# Side-chain edits in a minibinder against a Nudix hydrolase domain-containing protein

The target is a Nudix hydrolase domain-containing protein.

Target sequence: MPEKEIVFGEKEAGKPYKSRYGAYVVLPNEKNEVILVQAPNGAYFLPGGEIEPNESKEEAIQRELIEELGFEGEIAEYLGEAVEYFYSRHRDTFYHHPGYFYLMTQWKKVCEPTEETNQLSWHTPEEAIQRLKRGSHKWAVEQWLAK

Starting binder sequence: GRLATLSPAGRRALERGYPAIVNVREPGRPLRSVALSRERMRALAFAFRVGEIRSEAEFERAVERELRRRLREAGLDASLPIKLVILRPKRYRD

In silico complex, binder last:
């Protein structure tokens, strides 16, 4: 049987979509709360972002961990792939955004993050699912909970 | 090489205090990554810009020494394949 593609967001007919690939991490603490990154506009995301040229998924996650959290950590396992369709106002671009999601259970803070405009906070899994902006990010937290 | 991100743009970023990380690839293991000392890397970039470090080869050797020091502190094998990455802040998250 063909594998089911997990898709979130609505693809608008007739719009030019650009593909960008992202890697993200569900990162729980010992109380099973997950850390979320809150953008200046108030939206919540999992730590992570776009995979750059010549960068593996794991390399992107490690880079984003330092940039957004100031964390070092070790990826525990792969949670899966989900696609998000969305529009970026600041880039004026419609995106087809496959996301690759990982679990990281071993981590430590080693420096201050370089992303000075974001805020960090810990959330219960249920709060995270309610607060996350992207359906694919909610889905990733749900995959972790189903383990 | 392994220090390819040490371009003039990379050196300027280091002097401004952006972090550098070292990705260490050990076959069969998840990627390991450590941050280099911002203070030490900034000092090296400044020393090169003002001529205290007189060549790219000398600069690369100094960065290599700091990289090995940090990997040893983290208990990582400095002979493993590594990749140096100099980070920049992102301005907006979608």

All structures and binding outcomes here are predictions, with no experimental measurements behind them.

## Binder helices and the C-terminal loop

Step 1 makes the edit R12L in the binder's first helix, and the predicted effect is strongly positive. Neither Arg12 nor Leu12 holds a persistent contact with the target, so the interface does not explain the gain. Leucine removes a positive charge and suits a helix, and it may improve the binder's own packing. This variant becomes the parent sequence, the best design so far and the basis for further edits.

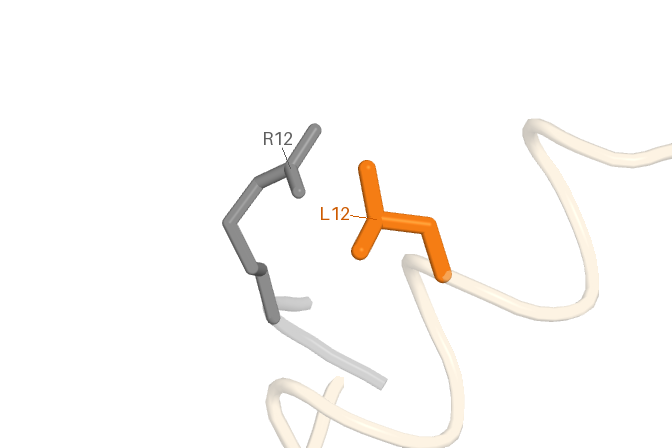
The binder edit R12L, with the old binder overlaid on the new pose, the old side chain gray and the new one orange; target residues, blue in close-ups, are too distant to appear here. These views use one predicted model apiece and draw its polar contacts as dashes; the text goes by what most predictions agree on, which may be fewer bonds.

Step 2 introduces A45N in the binder's second helix, which is expected to hurt. Position 45 makes no lasting contact with the target in either form. Asparagine favors helices less than alanine does, so the cost may arise within the binder, although the contacts offer no evidence for this. The parent sequence is kept.

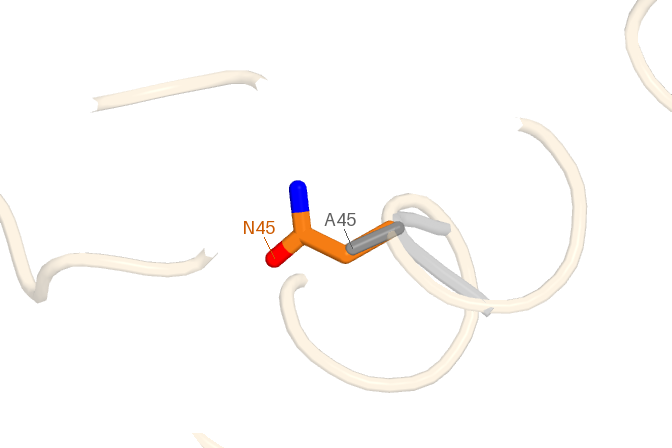
The binder edit A45N, with no target residue near enough to be drawn.

Step 3 combines S7P and Y92R, in loops near opposite ends of the binder chain, and the pair is expected to help. Position 7 does not engage the target as serine or as proline. Binder Tyr92 hydrogen-bonds to target Asn41, rests against target His90 and forms a backbone hydrogen bond with target Arg91, whereas the new Arg92 only grazes that arginine.

Losing these contacts does not account for an improvement. Proline may stiffen its loop, or the added positive charge may suit a glutamate-rich site, but the two edits cannot be separated here. Both join R12L in the parent sequence.

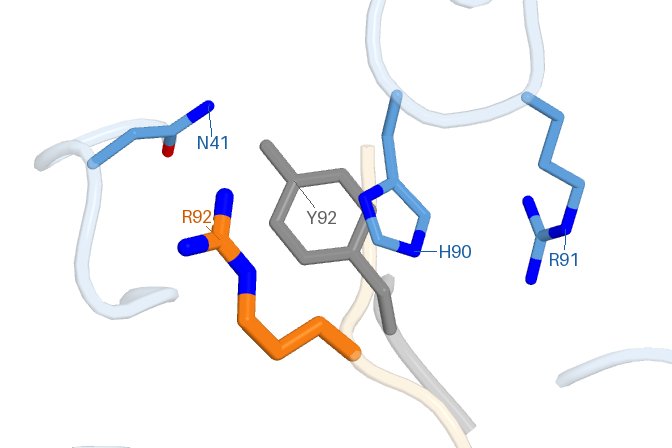
The binder edit Y92R beside target Asn41, His90 and Arg91.

## Binder strands and loops along the target helix

In step 4, I21V in the binder's first strand is paired with L87I in its C-terminal loop, with a strongly negative predicted effect. In the parent sequence, Ile21 lies against target Arg63 and Ile66, and binder Leu87 covers the same residues along with target Glu67. The shorter Val21 reaches only Ile66. Ile87 retains Ile66 and Glu67 but exchanges Arg63 for target Thr114. The backbone hydrogen bond between binder Leu31 and target Gln62 also disappears.

Both replacements are hydrophobic, yet both give up Arg63, which suggests that length and branching matter on this patch. Neither edit is carried forward.

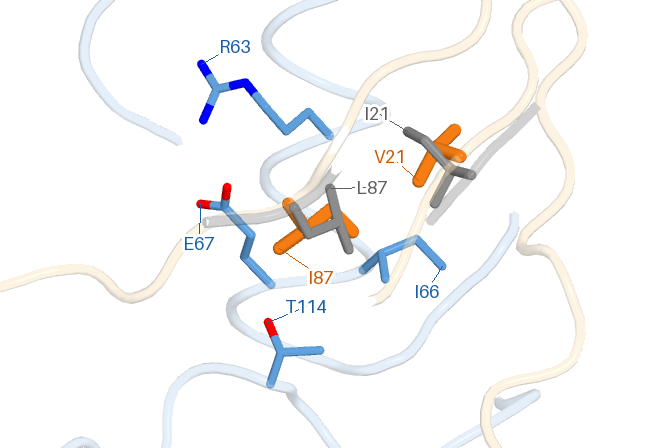
The binder edits L87I and I21V with target Arg63, Ile66, Glu67 and Thr114.

Step 5 places A35V in the binder's second strand and R38H in its second helix, and the predicted effect is roughly neutral. Val35 preserves alanine's contact with target Ile66 and its backbone hydrogen bond to target Glu72, while extending to target Val110 and Cys111. Binder Arg38 donates a hydrogen bond to the backbone of target Glu112, but His38 finds no stable partner. Further away, binder Asp94 loses its hydrogen bond and packing with target Ser88. The added nonpolar contact may offset the polar losses, or both may matter little. The parent sequence is unchanged.

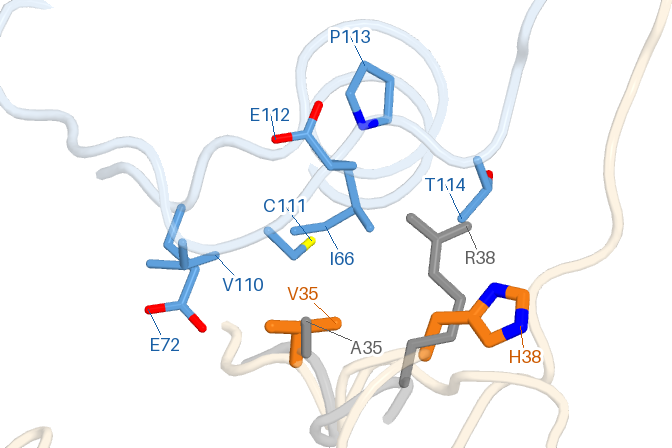
The binder edits A35V and R38H with target Ile66, Glu72 and the stretch from Val110 to Thr114.

The edit in step 6, K83Y in the binder's third strand, is expected to hurt severely. Lys83 forms a salt bridge with target Glu59 and a hydrogen bond to the backbone of target Asn54. With tyrosine here, the binder cannot be placed reliably on the target, so no new contacts can be assigned. A flexible, positively charged side chain plausibly suits this acidic end of the target helix better than a neutral ring does. Lys83 stays.

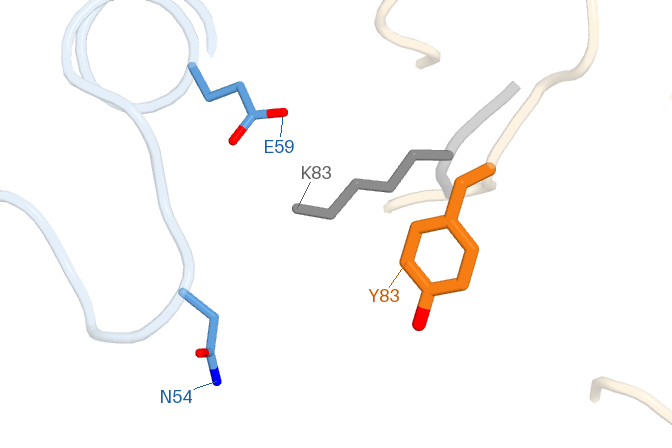
The binder edit K83Y with target Asn54 and Glu59.

Step 7 tests R32I in the binder's second strand; the predicted effect is large and negative. Arg32 only brushes target Gln62, Gly73 and Glu74, yet the Ile32 variant has no well-defined binding mode. Such light contacts do not explain so large a loss. Arginine may supply longer-range attraction to nearby glutamates, which isoleucine cannot. The edit is discarded.

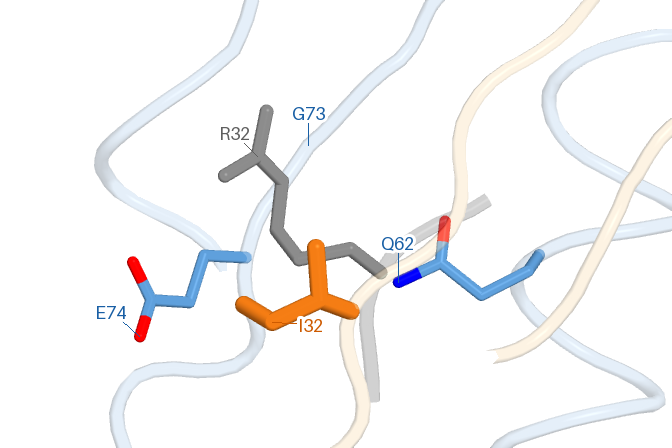
The binder edit R32I near target Gln62, Gly73 and Glu74.

In step 8, L31Y alters the binder loop just before that strand and is expected to hurt greatly. Leu31 sits against target Glu58 and Glu59 and makes a backbone hydrogen bond with target Gln62. The position of the Tyr31 variant on the target is uncertain. Leucine can cover the nonpolar stems of the glutamates, whereas the longer, rigid tyrosine may not fit without displacing the backbone. The parent sequence keeps Leu31.

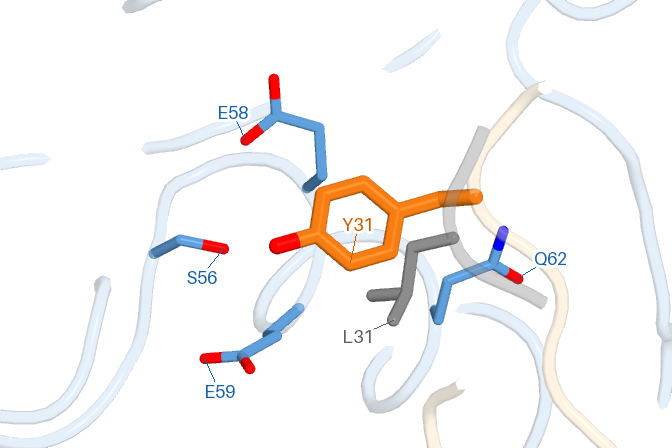
The binder edit L31Y with target Ser56, Glu58, Glu59 and Gln62.

## The binder's C-terminal loop and third helix

Step 9 changes the binder's two terminal residues through R93W and D94V, and the predicted effect is negative. Arg93 lies on target Phe45, hydrogen-bonds to the backbone of target Leu46 and Gly48, and forms a salt bridge with target Glu68. Trp93 instead settles among target Arg20, Glu50, Phe86, Tyr95 and His97. Binder Asp94 touches and hydrogen-bonds to target Ser88 and pairs with target Arg91, while Val94 simply rests on Phe86.

The tail still finds a surface, but its new packing apparently fails to repay the lost charge pairs and hydrogen bonds. The share due to each edit is unknown, and neither is adopted.

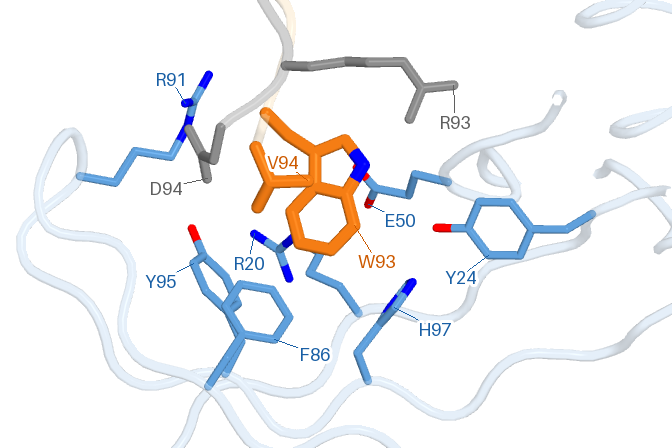
The binder edits R93W and D94V, with the old binder overlaid on the new pose, among target Arg20, Tyr24, Glu50, Phe86, Arg91, Tyr95 and His97.

Step 10 couples R70A in the binder's third helix with the reversion R92Y, a combination expected to hurt substantially. Arg70 forms a salt bridge with target Glu72, and Ala70 offers no contact in its place. Where Arg92 only skims target Arg91, Tyr92 regains the backbone hydrogen bond to it and the packing against target His90. Elsewhere, binder Arg29 loses its salt bridge to target Glu74, and binder Leu31 loses its backbone hydrogen bond to target Gln62.

Weaker charge pairing along the target's Glu72 to Glu74 segment is a reasonable explanation. However, this step also undoes part of step 3, so the loss cannot be assigned to R70A alone. The parent sequence stands.

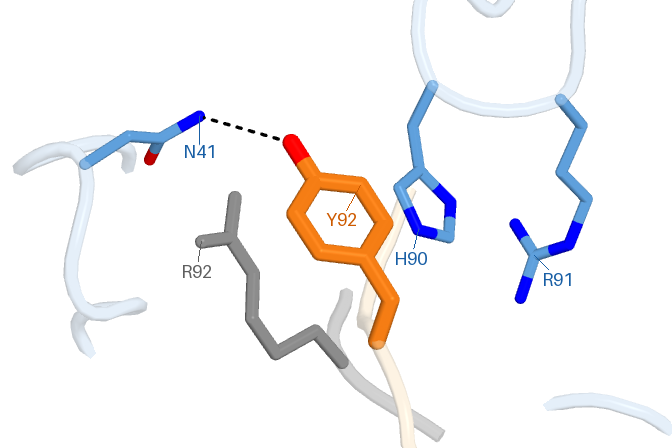
The binder edit R92Y with target Asn41, His90 and Arg91.

For L87E, made in the binder's C-terminal loop in step 11, the predicted effect is strongly negative. Leu87 covers target Arg63, Ile66 and Glu67, whereas the Glu87 variant yields no dependable complex. Although glutamate could in principle pair with Arg63, it would also put a negative charge against nonpolar Ile66 and beside Glu67. The result suggests that this position needs hydrophobic packing, and Leu87 is retained.

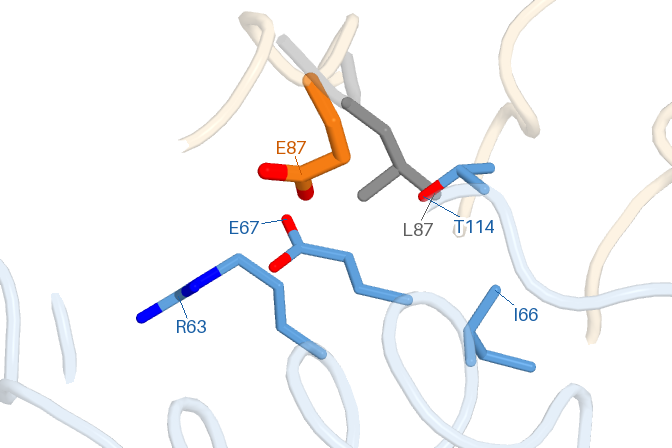
The binder edit L87E with target Arg63, Ile66, Glu67 and Thr114.

## Binder strands around target Gln62, and the tail

Step 12 brings together N23Y in the binder's first strand and A45N in its second helix, and the predicted effect is positive. Asn23 scarcely reaches target Glu59. Tyr23 hydrogen-bonds to the backbone of that residue and lies against both it and target Gln62. Other contacts appear as well: binder Ile21 meets Gln62, binder Ser33 hydrogen-bonds to it, and binder Ser37 touches target Cys111. Binder position 45 still does not engage the target.

Tyrosine seems to span a gap that asparagine leaves open, offering a ring for packing and a hydroxyl for hydrogen bonding. The unfavorable result for A45N alone in step 2 fits this reading, but it comes from an earlier parent sequence, and N23Y is not tested by itself. The gain therefore belongs to the pair, and both edits are carried forward.

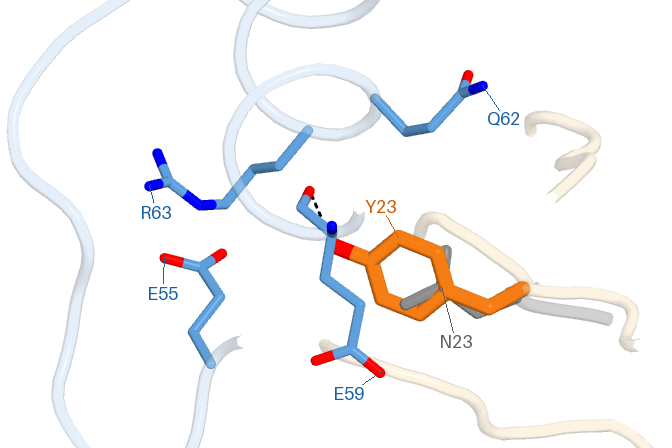
The binder edit N23Y with target Glu55, Glu59, Gln62 and Arg63.

In step 13, S33L in the binder's second strand and R92E in its tail are together expected to hurt severely. Ser33 sits against target Gln62 and hydrogen-bonds to it, while Arg92 has no persistent contact in the current parent sequence. The variant cannot be positioned with confidence. Leucine removes a hydroxyl and adds bulk at a close contact, and glutamate reverses a charge near an acidic surface. Either could be responsible, and both are dropped.

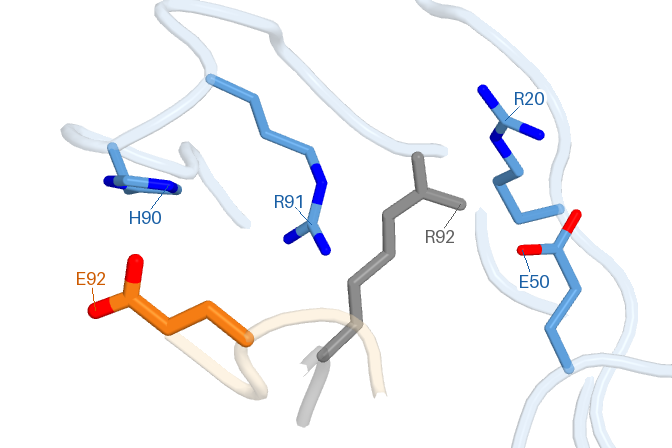
The binder edit R92E with target Arg20, Glu50, His90 and Arg91.

Step 14 makes R32L in the binder's second strand, with a large negative predicted effect. Arg32 now rests against target Glu74, and the Leu32 variant lacks a reliable bound arrangement. Isoleucine, which generally favors strands, behaves the same way in step 7, so strand preference is an unlikely cause. Both edits replace a long cationic side chain with a nonpolar one near target Glu72 and Glu74, which points to a need for charge or polarity. Arg32 remains.

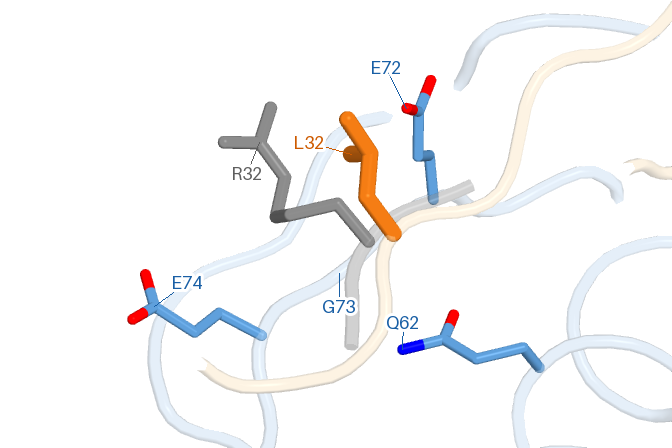
The binder edit R32L with target Gln62, Glu72, Gly73 and Glu74.

The edits of step 15, V34L in the binder's second strand and D94A at its C-terminus, are expected to hurt greatly. Val34 contacts target Glu72, while Asp94 now makes only glancing contact with target Phe45, Glu50, Phe86 and Arg134. The modelled complex of the variant is too uncertain to interpret. Leucine may disturb a strand that suits the compact, beta-branched valine, but the loss of the aspartate side chain may also contribute. The parent sequence takes neither edit.

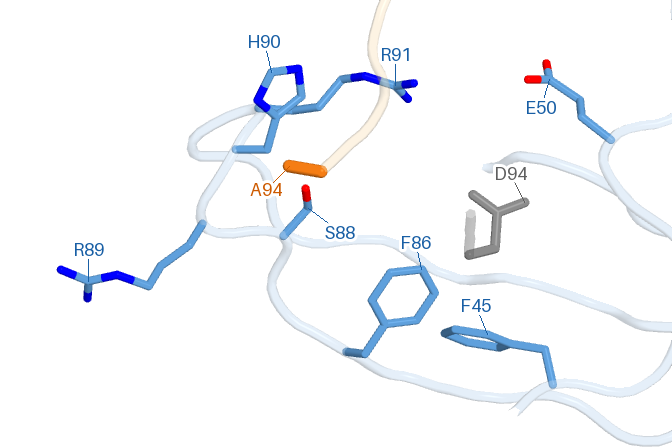
The binder edit D94A, with the variant overlaid on the earlier design's pose, near target Phe45, Glu50, Phe86 and Ser88 to Arg91.

Step 16 joins I21N in the binder's first strand with R88H in its C-terminal loop, and the predicted effect is strongly negative. Ile21 nestles against target Gln62, Arg63 and Ile66, whereas Arg88 only just reaches target Glu67. No trustworthy placement emerges for the variant. Asparagine would bring a polar amide into a nonpolar contact, and histidine would remove most of a positive charge near a glutamate. These effects are not separated, and both edits are rejected.

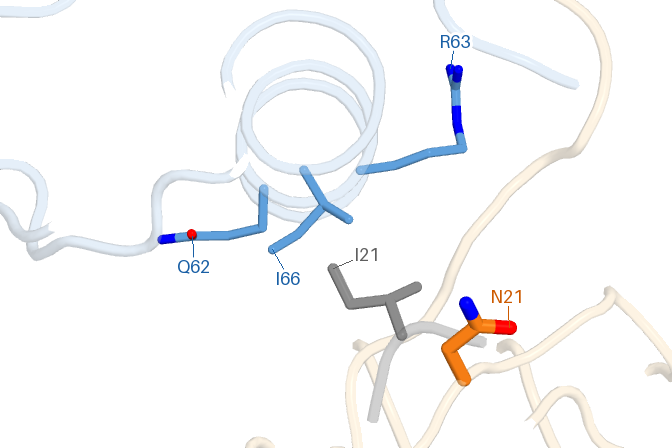
The binder edit I21N with target Gln62, Arg63 and Ile66.

## The interface as a whole

The best design is the parent sequence established in step 12, carrying S7P, R12L, N23Y, A45N and Y92R. Its interface is modelled with confidence, and the combined predicted effect relative to the starting binder is strongly positive.

Final binder sequence: GRLATLPPAGRLALERGYPAIVYVREPGRPLRSVALSRERMRALNFAFRVGEIRSEAEFERAVERELRRRLREAGLDASLPIKLVILRPKRRRD

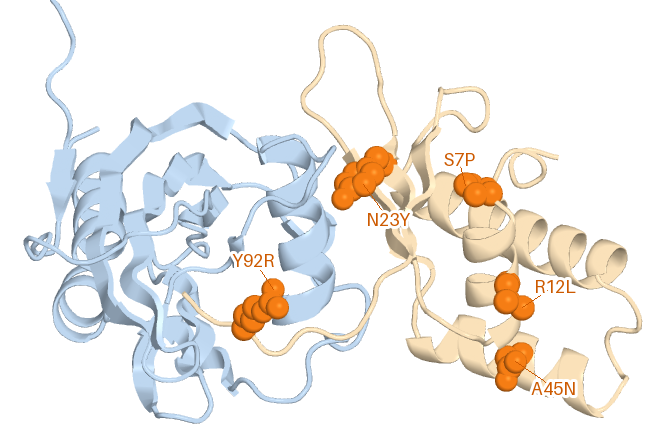
The whole final complex, with the target pale blue, the binder pale orange and the side chains that differ from the start shown as orange spheres.

The predictions favor a binder that closely covers the target helix from Glu58 to Glu67. On the binder, this means aliphatic Ile21 and Leu87 over target Arg63 and Ile66, Leu31 against target Glu58 and Glu59, a tyrosine at position 23 reaching target Glu59 and Gln62, and a small hydrogen-bonding Ser33 beside that glutamine. Binder position 35 contributes a backbone hydrogen bond to target Glu72 as either alanine or valine.

Around this center, the predictions favor positive side chains facing the target's glutamates. Binder Lys83 pairs with target Glu59, binder Arg70 with target Glu72, and binder Arg93 with target Glu68, while binder Arg29 and Arg32 lie by target Glu74. The evidence is most direct for binder Leu31, Arg32, Lys83 and Leu87, each of which is edited alone; the other preferences rest on paired edits or on modelled contacts.

The predictions disfavor aliphatic residues at binder position 32, tyrosine at 31 or 83, a negative charge at 87, and a hydrophobic pair in place of the charged terminal residues. Even conservative replacements at 21 and 87 are expected to hurt greatly when made together. Positions away from the interface also deserve attention, since leucine at binder position 12 brings a large predicted gain without any lasting contact with the target.